Side-chain substitutions in a minibinder for a tetratricopeptide repeat protein

The target was a tetratricopeptide repeat-containing protein from Pseudomonadota.

Target sequence: MMTALRESPELGAEEVRSLVAIGFHGALNGKPQAALRLFEALAELRPEQPFPLIGQALALIGEGKPETAVQLLERSPPELAKHHDTISVFLGLALRLARREHQARSVLTAVAEGEGDEQARRLARQLLDQAS

Starting binder sequence: MTAAERRLFAQMMEEAGGDPEKRLIVRAMYRFNQSLARNLGDEDDGLTEEEADAEFERLIREYQEL

Folding the sequences together gives this model.
Amino acid sequence: MMTALRESPELGAEEVRSLVAIGFHGALNGKPQAALRLFEALAELRPEQPFPLIGQALALIGEGKPETAVQLLERSPPELAKHHDTISVFLGLALRLARREHQARSVLTAVAEGEGDEQARRLARQLLDQAS
Amino acid sequence: MTAAERRLFAQMMEEAGGDPEKRLIVRAMYRFNQSLARNLGDEDDGLTEEEADAEFERLIREYQEL
């Protein structure tokens, strides 16, 4: 099987980033189901990357379903294990929006005080500051 | 992240208005998209992270003045 044939040359890094940004906008501005479908399609194109799963979670949050976003993120596949900190930040956000504040704080604190991805730690600290 | 993408996130901040949870979500989306750009490739506008964050805040203020 030729794995190189699974690349999508017409969907380079710039196009993926633009689609993600458009999906995020849709998720919060009246088109969460379209955003969800977009991120599901991106998951087929990039199954080893965490952004499609995170996009799906944010679309569910935009639809008013933060509990479903929690479940989705808790079931992240093993292929995404090296992105655990990034996924955990968004799990913490979903937990907070589902009004599960103690669990959210526990998850976010573990990320913020850990030694993982710098951007994930920064975001975790930002979310903790807003939980006041 | 391209300049156009950054402007879209600044527009989303304006659309969130005074809703602190929406604004937090948009900032999380912005931070994630900036990280995504670095992970997928070097197709961005060449700003350092500090310069990019400063430009984002500038655009947010610009939208508030319109």
């Amino acid at each position: 099987m030729m794995t190189a044939l699974r690349e999508s040359p017409e969907l380079g890094a710039e196009e993926v980033r633009s689609l993600v940004a458009i999906g995020f906008h849709g998720a919060l501005n009246g088109k969460p189901q379209a955003a969800l479908r977009l991120f599901e399609a991106l998951a087929e194109l990039r199954p080893e990357q965490p952004f499609p799963l995170i996009g799906q979670a944010l679309a569910l949050i935009g639809e008013g379903k933060p509990e479903t976003a929690v479940q989705l993120l808790e079931r992240s596949p093993p292929e995404l294990a090296k992105h655990h900190d990034t996924i955990s930040v968004f799990l913490g956000l979903a937990l907070r929006l589902a009004r599960r504040e103690h669990q959210a704080r526990s998850v976010l604190t573990a990320v913020a005080e850990g030694e993982g991805d710098e951007q994930a730690r920064r975001l975790a600290r930002q979310l903790l500051d807003q939980a006041s | 992240m391209t300049a156009a993408e950054r402007r879209l996130f600044a527009q989303m901040m304006e659309e969130a208005g005074g809703d602190p949870e929406k604004r937090l979500i948009v900032r999380a989306m912005y931070r994630f998209n900036q990280s995504l750009a670095r992970n997928l490739g070097d197709e961005d506008d060449g700003l350092t992270e500090e310069e990019a964050d400063a430009e984002f805040e500038r655009l947010i203020r610009e939208y508030q003045e319109l």

All structures and effects on binding described here came from calculation, not from experiment.

The first variant changed the binder's lysine 22 to phenylalanine, and predicted binding was weaker. Lys22, in the second helix, had only grazed the target's Leu28, and the ring found no lasting partner. A hydrophobic group with nothing to bury it probably offered little here. The starting design remained the incumbent, the best so far.

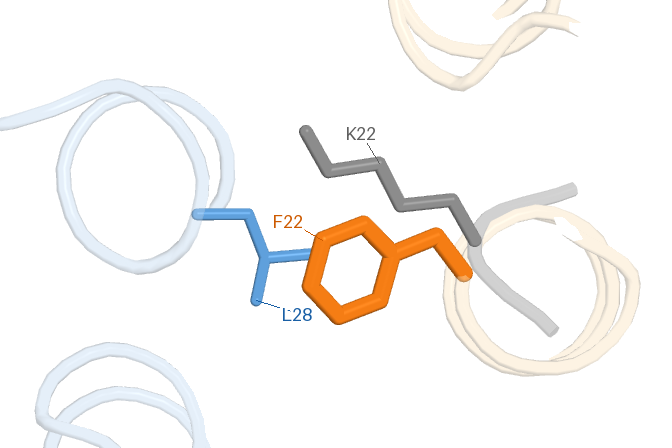
Lysine 22 to phenylalanine near target Leu28, with the old side chain gray, the new one orange and target residues blue. Each close-up shows one of several predicted models, with close polar atoms joined by dashes; the text follows the consensus of the predictions, so the two can differ.

Changing glutamate 5 to alanine and leucine 24 to glutamate was expected to hurt. In the first helix, Glu5 had formed a salt bridge with target Arg17 and a hydrogen bond to target Ser18, neither of which alanine could make. In the second helix, Glu24 gained a salt bridge with the target's Arg96. The pair was not retained.

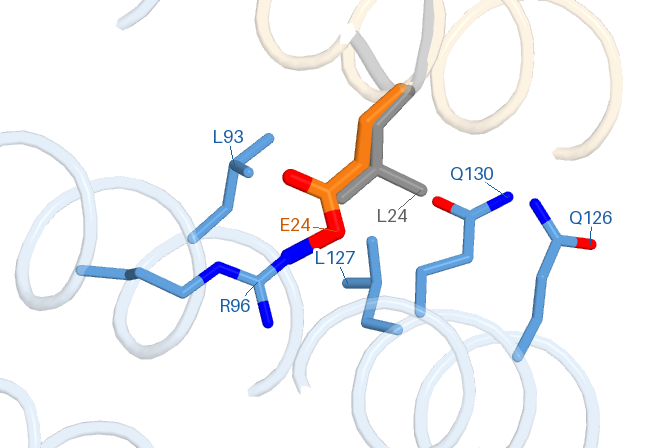
Leucine 24 to glutamate, with target Leu93, Arg96, Gln126, Leu127 and Gln130.

Leucine 24 to glutamate alone left predicted binding about the same, and the incumbent stood. Leucine had rested against the target's Leu127 and Gln130; glutamate lay against its Leu93 and Leu127 and paired with its Arg96. The site apparently accepted either chemistry, which implicated Ala5 in the preceding loss.

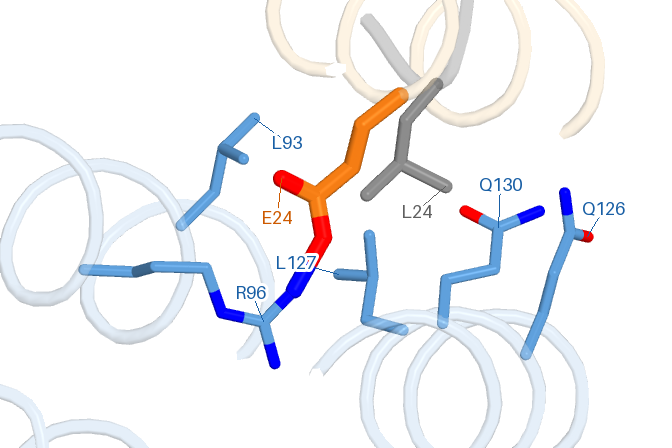
Leucine 24 to glutamate as a single substitution, beside target Leu93, Arg96, Gln126, Leu127 and Gln130.

With threonine 2 to asparagine, phenylalanine 32 to tyrosine and tyrosine 63 to phenylalanine, the modelled interface improved. Tyr32, in the second helix, kept the old ring's place among target Phe24, Phe51, Ile54, Thr86 and Phe90, while its hydroxyl bonded to the backbone of Phe51. Binder positions 2 and 63 made little or no contact at this stage. The added bond was a plausible cause, though it was not isolated, and all three substitutions entered the incumbent.

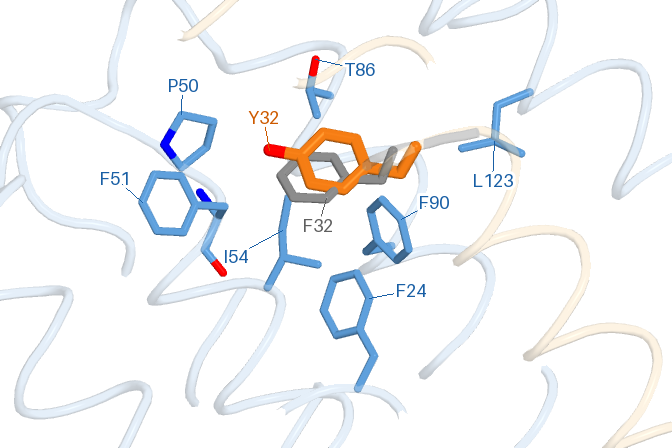
Phenylalanine 32 to tyrosine among target Phe24, Pro50, Phe51, Ile54, Thr86, Phe90 and Leu123.

Glutamate 5 to aspartate, isoleucine 25 to tyrosine and leucine 40 to phenylalanine were together strongly disfavored by the calculation and discarded. The binder could no longer be placed reliably, so its new contacts were unknown. Ile25 had fitted against target Leu28, Leu93 and Leu97, and Leu40 against target Ala13, Val16, Gln49 and Phe51. Aromatic rings may have been too bulky for one or both sites.

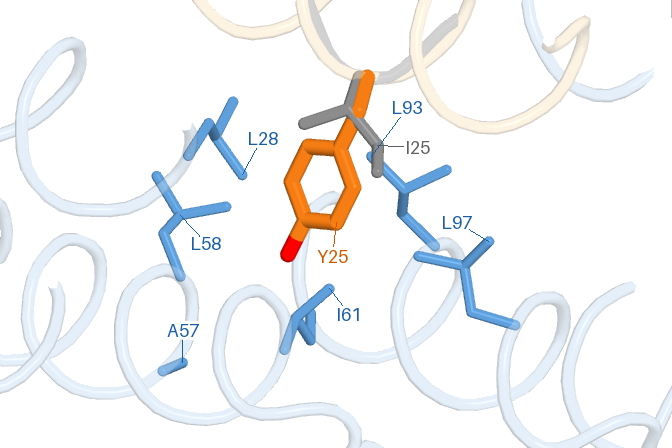
Isoleucine 25 to tyrosine, with target Leu28, Ala57, Leu58, Ile61, Leu93 and Leu97.

On its own, glutamate 5 to aspartate made little difference to predicted affinity and was not adopted. The shorter acid kept the salt bridge with target Arg17 but lost the hydrogen bond to target Ser18. Retaining the charge seemed sufficient, casting suspicion for the previous result on the two aromatic substitutions.

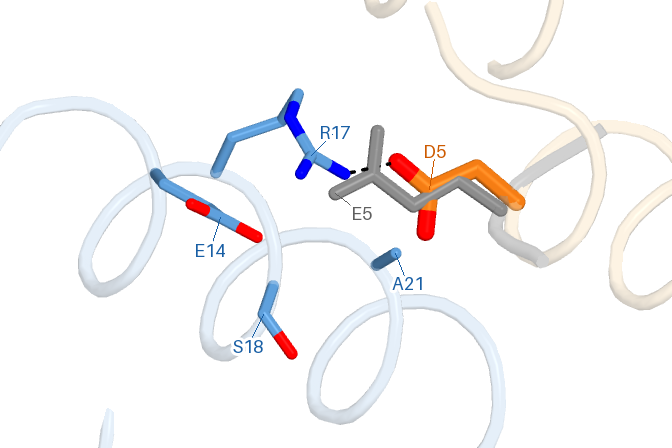
Glutamate 5 to aspartate near target Glu14, Arg17, Ser18 and Ala21.

Asparagine 33 to tyrosine was expected to enhance affinity. From the second helix, the small amide had scarcely reached the target's Arg17, Val20, Ala21 and Phe24. Tyrosine lay against these residues and hydrogen-bonded to the backbone of Arg17, apparently filling an underused hydrophobic space while satisfying its own hydroxyl. This variant became the incumbent.

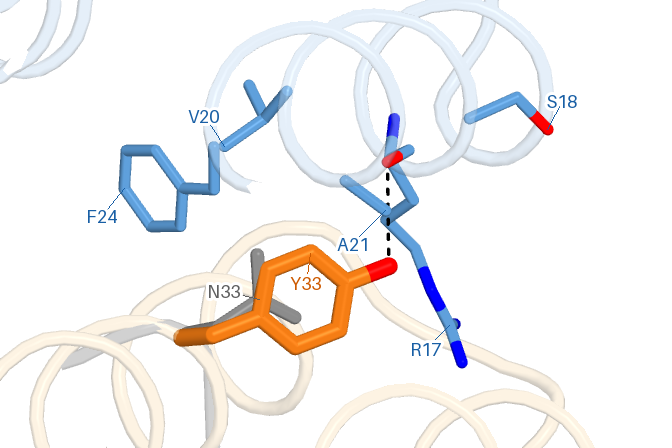
Asparagine 33 to tyrosine beside target Arg17, Ser18, Val20, Ala21 and Phe24.

Predicted binding was stronger when glutamate 55 was changed to arginine. The glutamate, in the third helix, had lacked a stable partner, whereas arginine lay against target Glu15. No salt bridge was seen, but a positive charge may have better suited the acidic patch formed by the target's Glu14 and Glu15. Contacts also shifted elsewhere, with binder Glu5 bonding to target Ser18. Arg55 was carried forward.

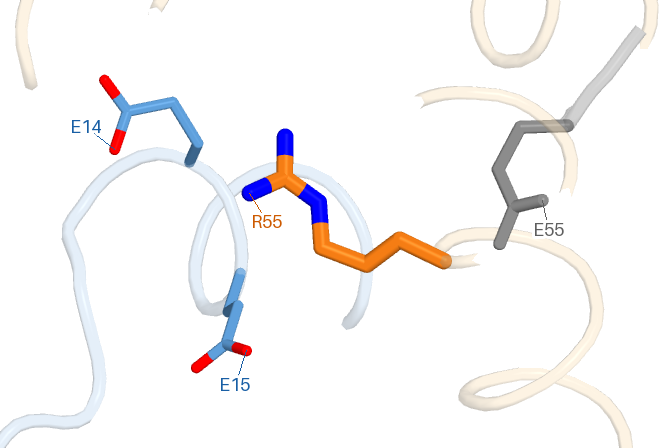
Glutamate 55 to arginine near target Glu14 and Glu15, with the old binder superimposed on the new pose.

The calculation favored glycine 41 to alanine combined with isoleucine 60 to tyrosine. In the loop after the second helix, Ala41 preserved a backbone hydrogen bond to target Arg17 and added contact with target Ala13 and Glu14. Tyr60, in the third helix, met target Ile22 as isoleucine had. Either the methyl group or the broader ring could have improved the fit, and both joined the incumbent.

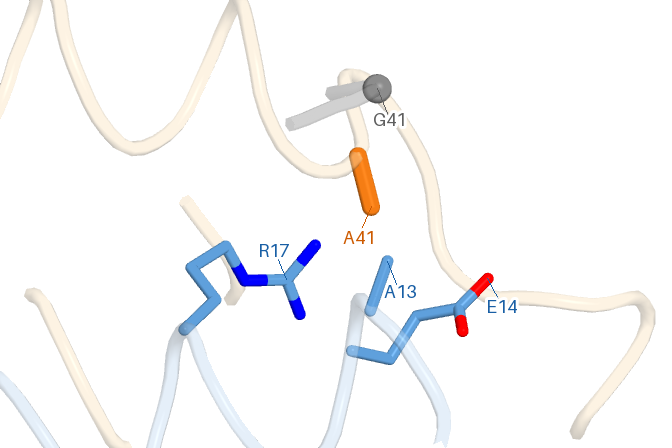
Glycine 41 to alanine beside target Ala13, Glu14 and Arg17.

The modelled interface deteriorated with glutamate 5 to glutamine, tyrosine 33 to tryptophan and glutamate 43 to phenylalanine. Gln5 hydrogen-bonded to target Glu14 and Ser18 but could not form the salt bridge with target Arg17. Trp33 kept the backbone bond yet lost packing against target Arg17 and Phe24, while the loop's Phe43 hardly reached the target. Lost charge pairing or a poorer ring fit might have been responsible. None was kept.

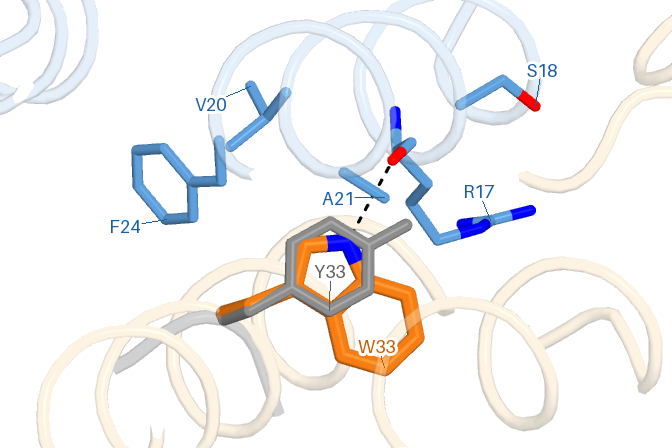
Tyrosine 33 to tryptophan, with target Arg17, Ser18, Val20, Ala21 and Phe24.

Glutamate 15 to glutamine with leucine 59 to isoleucine was expected to reduce affinity sharply, and the incumbent stayed. In the first helix, Gln15 held its hydrogen bond to target Asn29 but lost the one to target His25. In the third, Leu59 had lain against target Glu15 and Leu19, whereas isoleucine met target Ile22 instead. Binder Glu5 also lost contacts, suggesting a disturbance beyond the substituted sites.

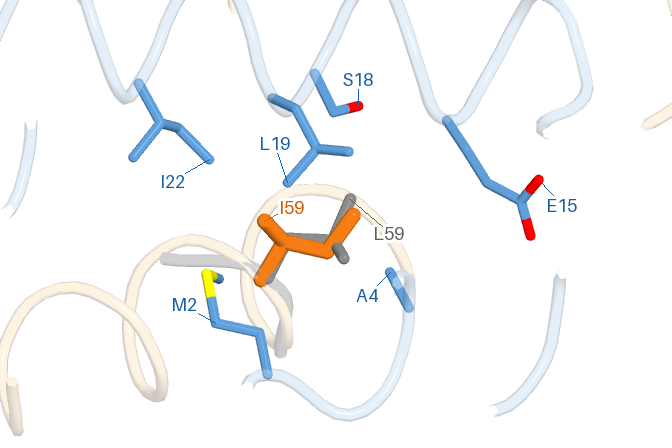
Leucine 59 to isoleucine among target Met2, Ala4, Glu15, Ser18, Leu19 and Ile22.

Another variant combined phenylalanine 9 to tryptophan, aspartate 42 to glutamate and leucine 59 to isoleucine. Predicted binding was weaker, so it was set aside. Trp9, in the first helix, kept target Phe24 but lost target Ala21, and the loop's Glu42 gave up a marginal contact with target Arg17. Ile59 reached target Leu19 and Ile22 but again missed target Glu15, perhaps because branching near the backbone redirected its bulk.

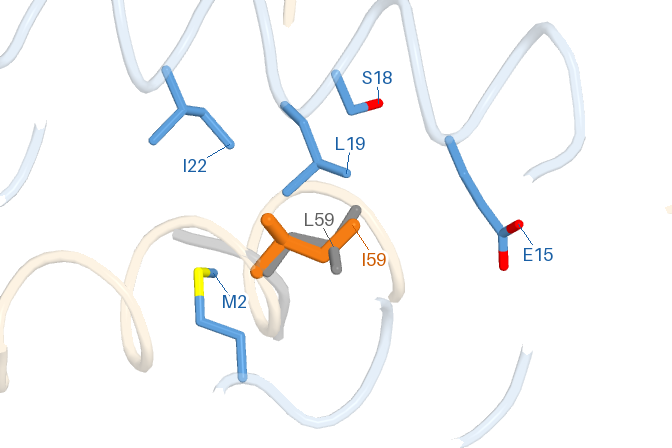
Leucine 59 to isoleucine, with target Met2, Glu15, Ser18, Leu19 and Ile22.

Aspartate 44 to glycine and leucine 59 to valine were together expected to hurt considerably, and neither was retained. Glycine removed a salt bridge between the binder's loop and target Arg17, and probably loosened that loop. Valine, branched like isoleucine, likewise touched target Leu19 and Ile22 without reaching target Glu15. The two effects could not be separated.

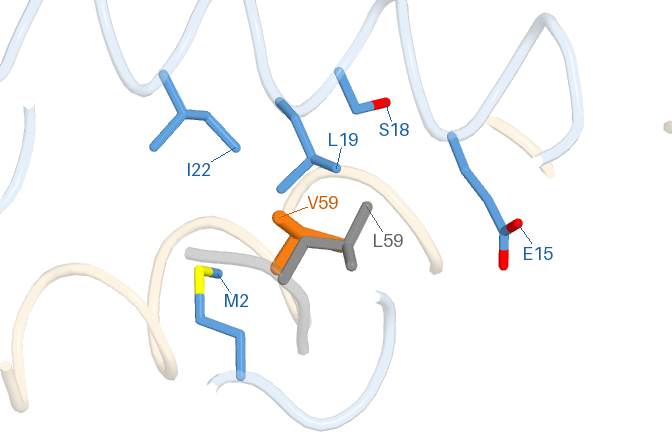
Leucine 59 to valine near target Met2, Glu15, Ser18, Leu19 and Ile22.

With glutamate 21 to arginine, arginine 27 to isoleucine and leucine 59 to glycine, the modelled interface deteriorated markedly. In the second helix, Arg21 replaced a salt bridge to target Arg99 with a pairing of like charges, and Ile27 lost the hydrogen bond to target Gln130. Gly59 had no side chain to set against target Glu15 and Leu19. Each was a plausible liability, and the incumbent was unchanged.

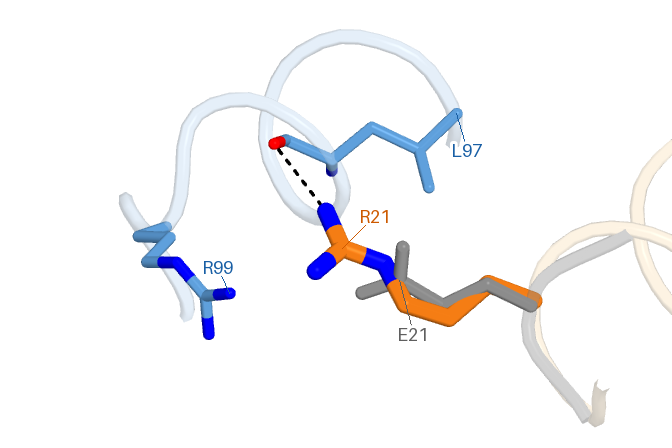
Glutamate 21 to arginine beside target Leu97 and Arg99.

Predicted binding was far weaker after leucine 24 to proline, arginine 27 to glutamine and tyrosine 32 to valine, and all were discarded. Gln27 preserved the bond to target Gln130, but Pro24 only brushed its neighbors and may have distorted the second helix. Valine retained just Phe90 from the target pocket that tyrosine had occupied, and lost the backbone hydrogen bond. The vacated pocket and the proline were the likelier causes.

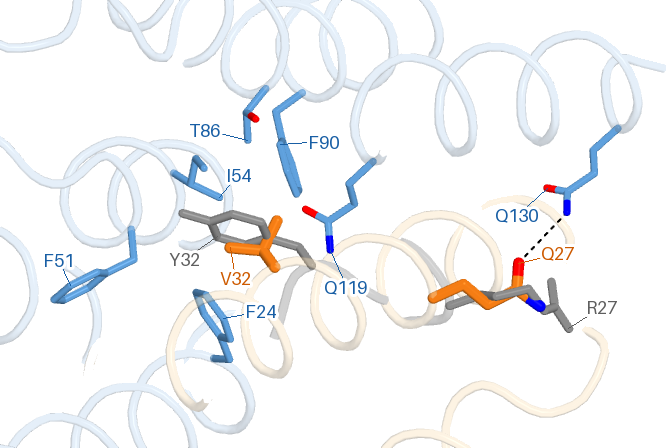
Tyrosine 32 to valine and arginine 27 to glutamine, with target Phe24, Phe51, Ile54, Thr86, Phe90, Gln119 and Gln130.

Phenylalanine 56 to methionine was disfavored by the calculation and not adopted. Both side chains lay against target Ser18 and Ile22 from the third helix, so their partners did not explain the result. A rigid ring may have supported this region better than a flexible chain, since binder Glu5 also lost its hold on target Ser18.

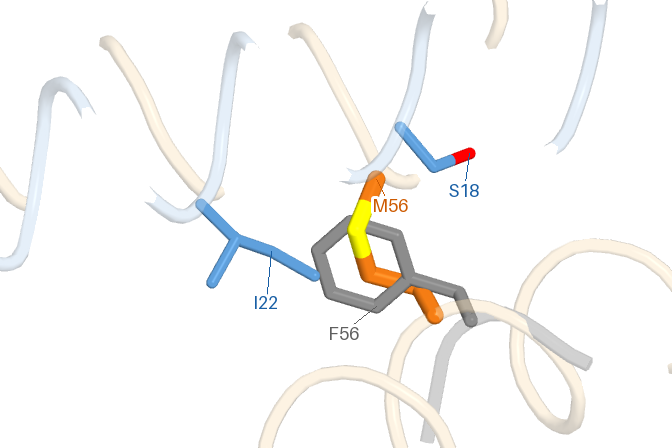
Phenylalanine 56 to methionine beside target Ser18 and Ile22.

Glutamate 5 to glutamine, arginine 27 to glycine and glutamate 43 to leucine were jointly expected to reduce affinity. Gln5 again made hydrogen bonds without the salt bridge to target Arg17. Gly27 lost the bond to target Gln130 and may have weakened its helix, while Leu43 found no consistent partner. No single substitution could be blamed, and the incumbent stood.

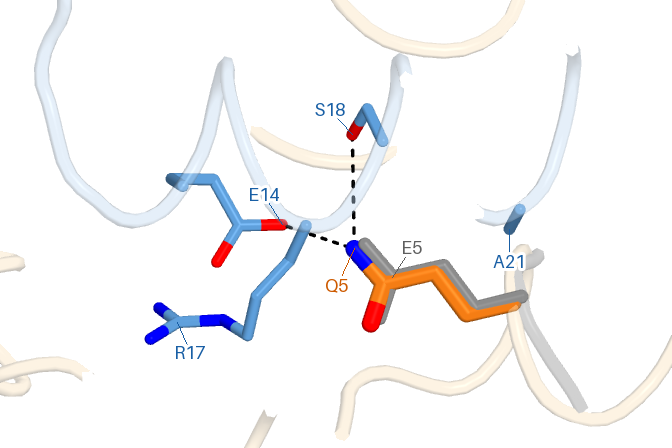
Glutamate 5 to glutamine near target Glu14, Arg17, Ser18 and Ala21.

The best design overall was the incumbent carrying Asn2, Tyr32, Tyr33, Ala41, Arg55, Tyr60 and Phe63. Its predicted binding was far stronger than that of the starting design, and its interface was modelled with confidence.

Final binder sequence: MNAAERRLFAQMMEEAGGDPEKRLIVRAMYRYYQSLARNLADEDDGLTEEEADARFERLYREFQEL

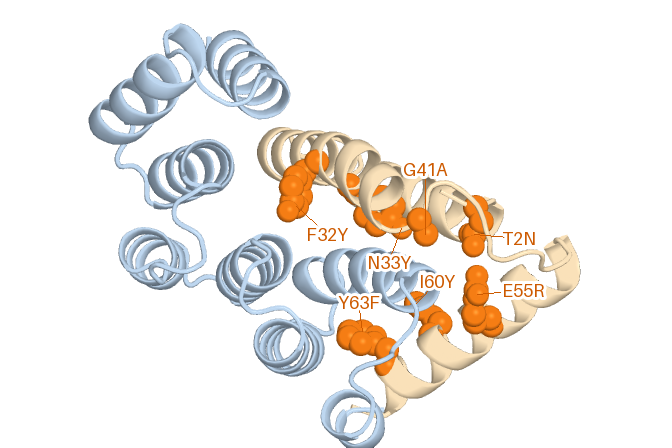
The final complex, with the target pale blue, the binder pale orange and side chains that differ from the start as orange spheres.

The predictions favored a hydrophobic center on the binder's second helix, with tyrosines at 32 and 33 that combined ring packing with hydrogen bonds to the target's backbone. Aliphatic side chains at 25 and 40 flanked them, and position 24 accepted leucine or glutamate. Around this center, the favored design placed acids at 5 and 44 for target Arg17, glutamate at 21 for target Arg99, and polar groups at 15 and 27 for target His25, Asn29 and Gln130. Ala41 and Arg55 faced the target's acidic Glu14 and Glu15 region.

On the third helix, the predictions favored Phe56 and Leu59, accompanied by Tyr60 and Phe63, covering the target surface around Leu19 and Ile22. Phe63, initially without a partner, finished against the target stretch from Ile22 to Leu38.

The calculations argued against phenylalanine at 22 and methionine at 56. Less certainly, because these were tested only in combinations, they also disfavored removing the charge at 5, reversing it at 21, enlarging 25 or 40, placing tryptophan at 9 or 33, shrinking 32, replacing Leu59, and introducing proline or glycine into the contacting helices.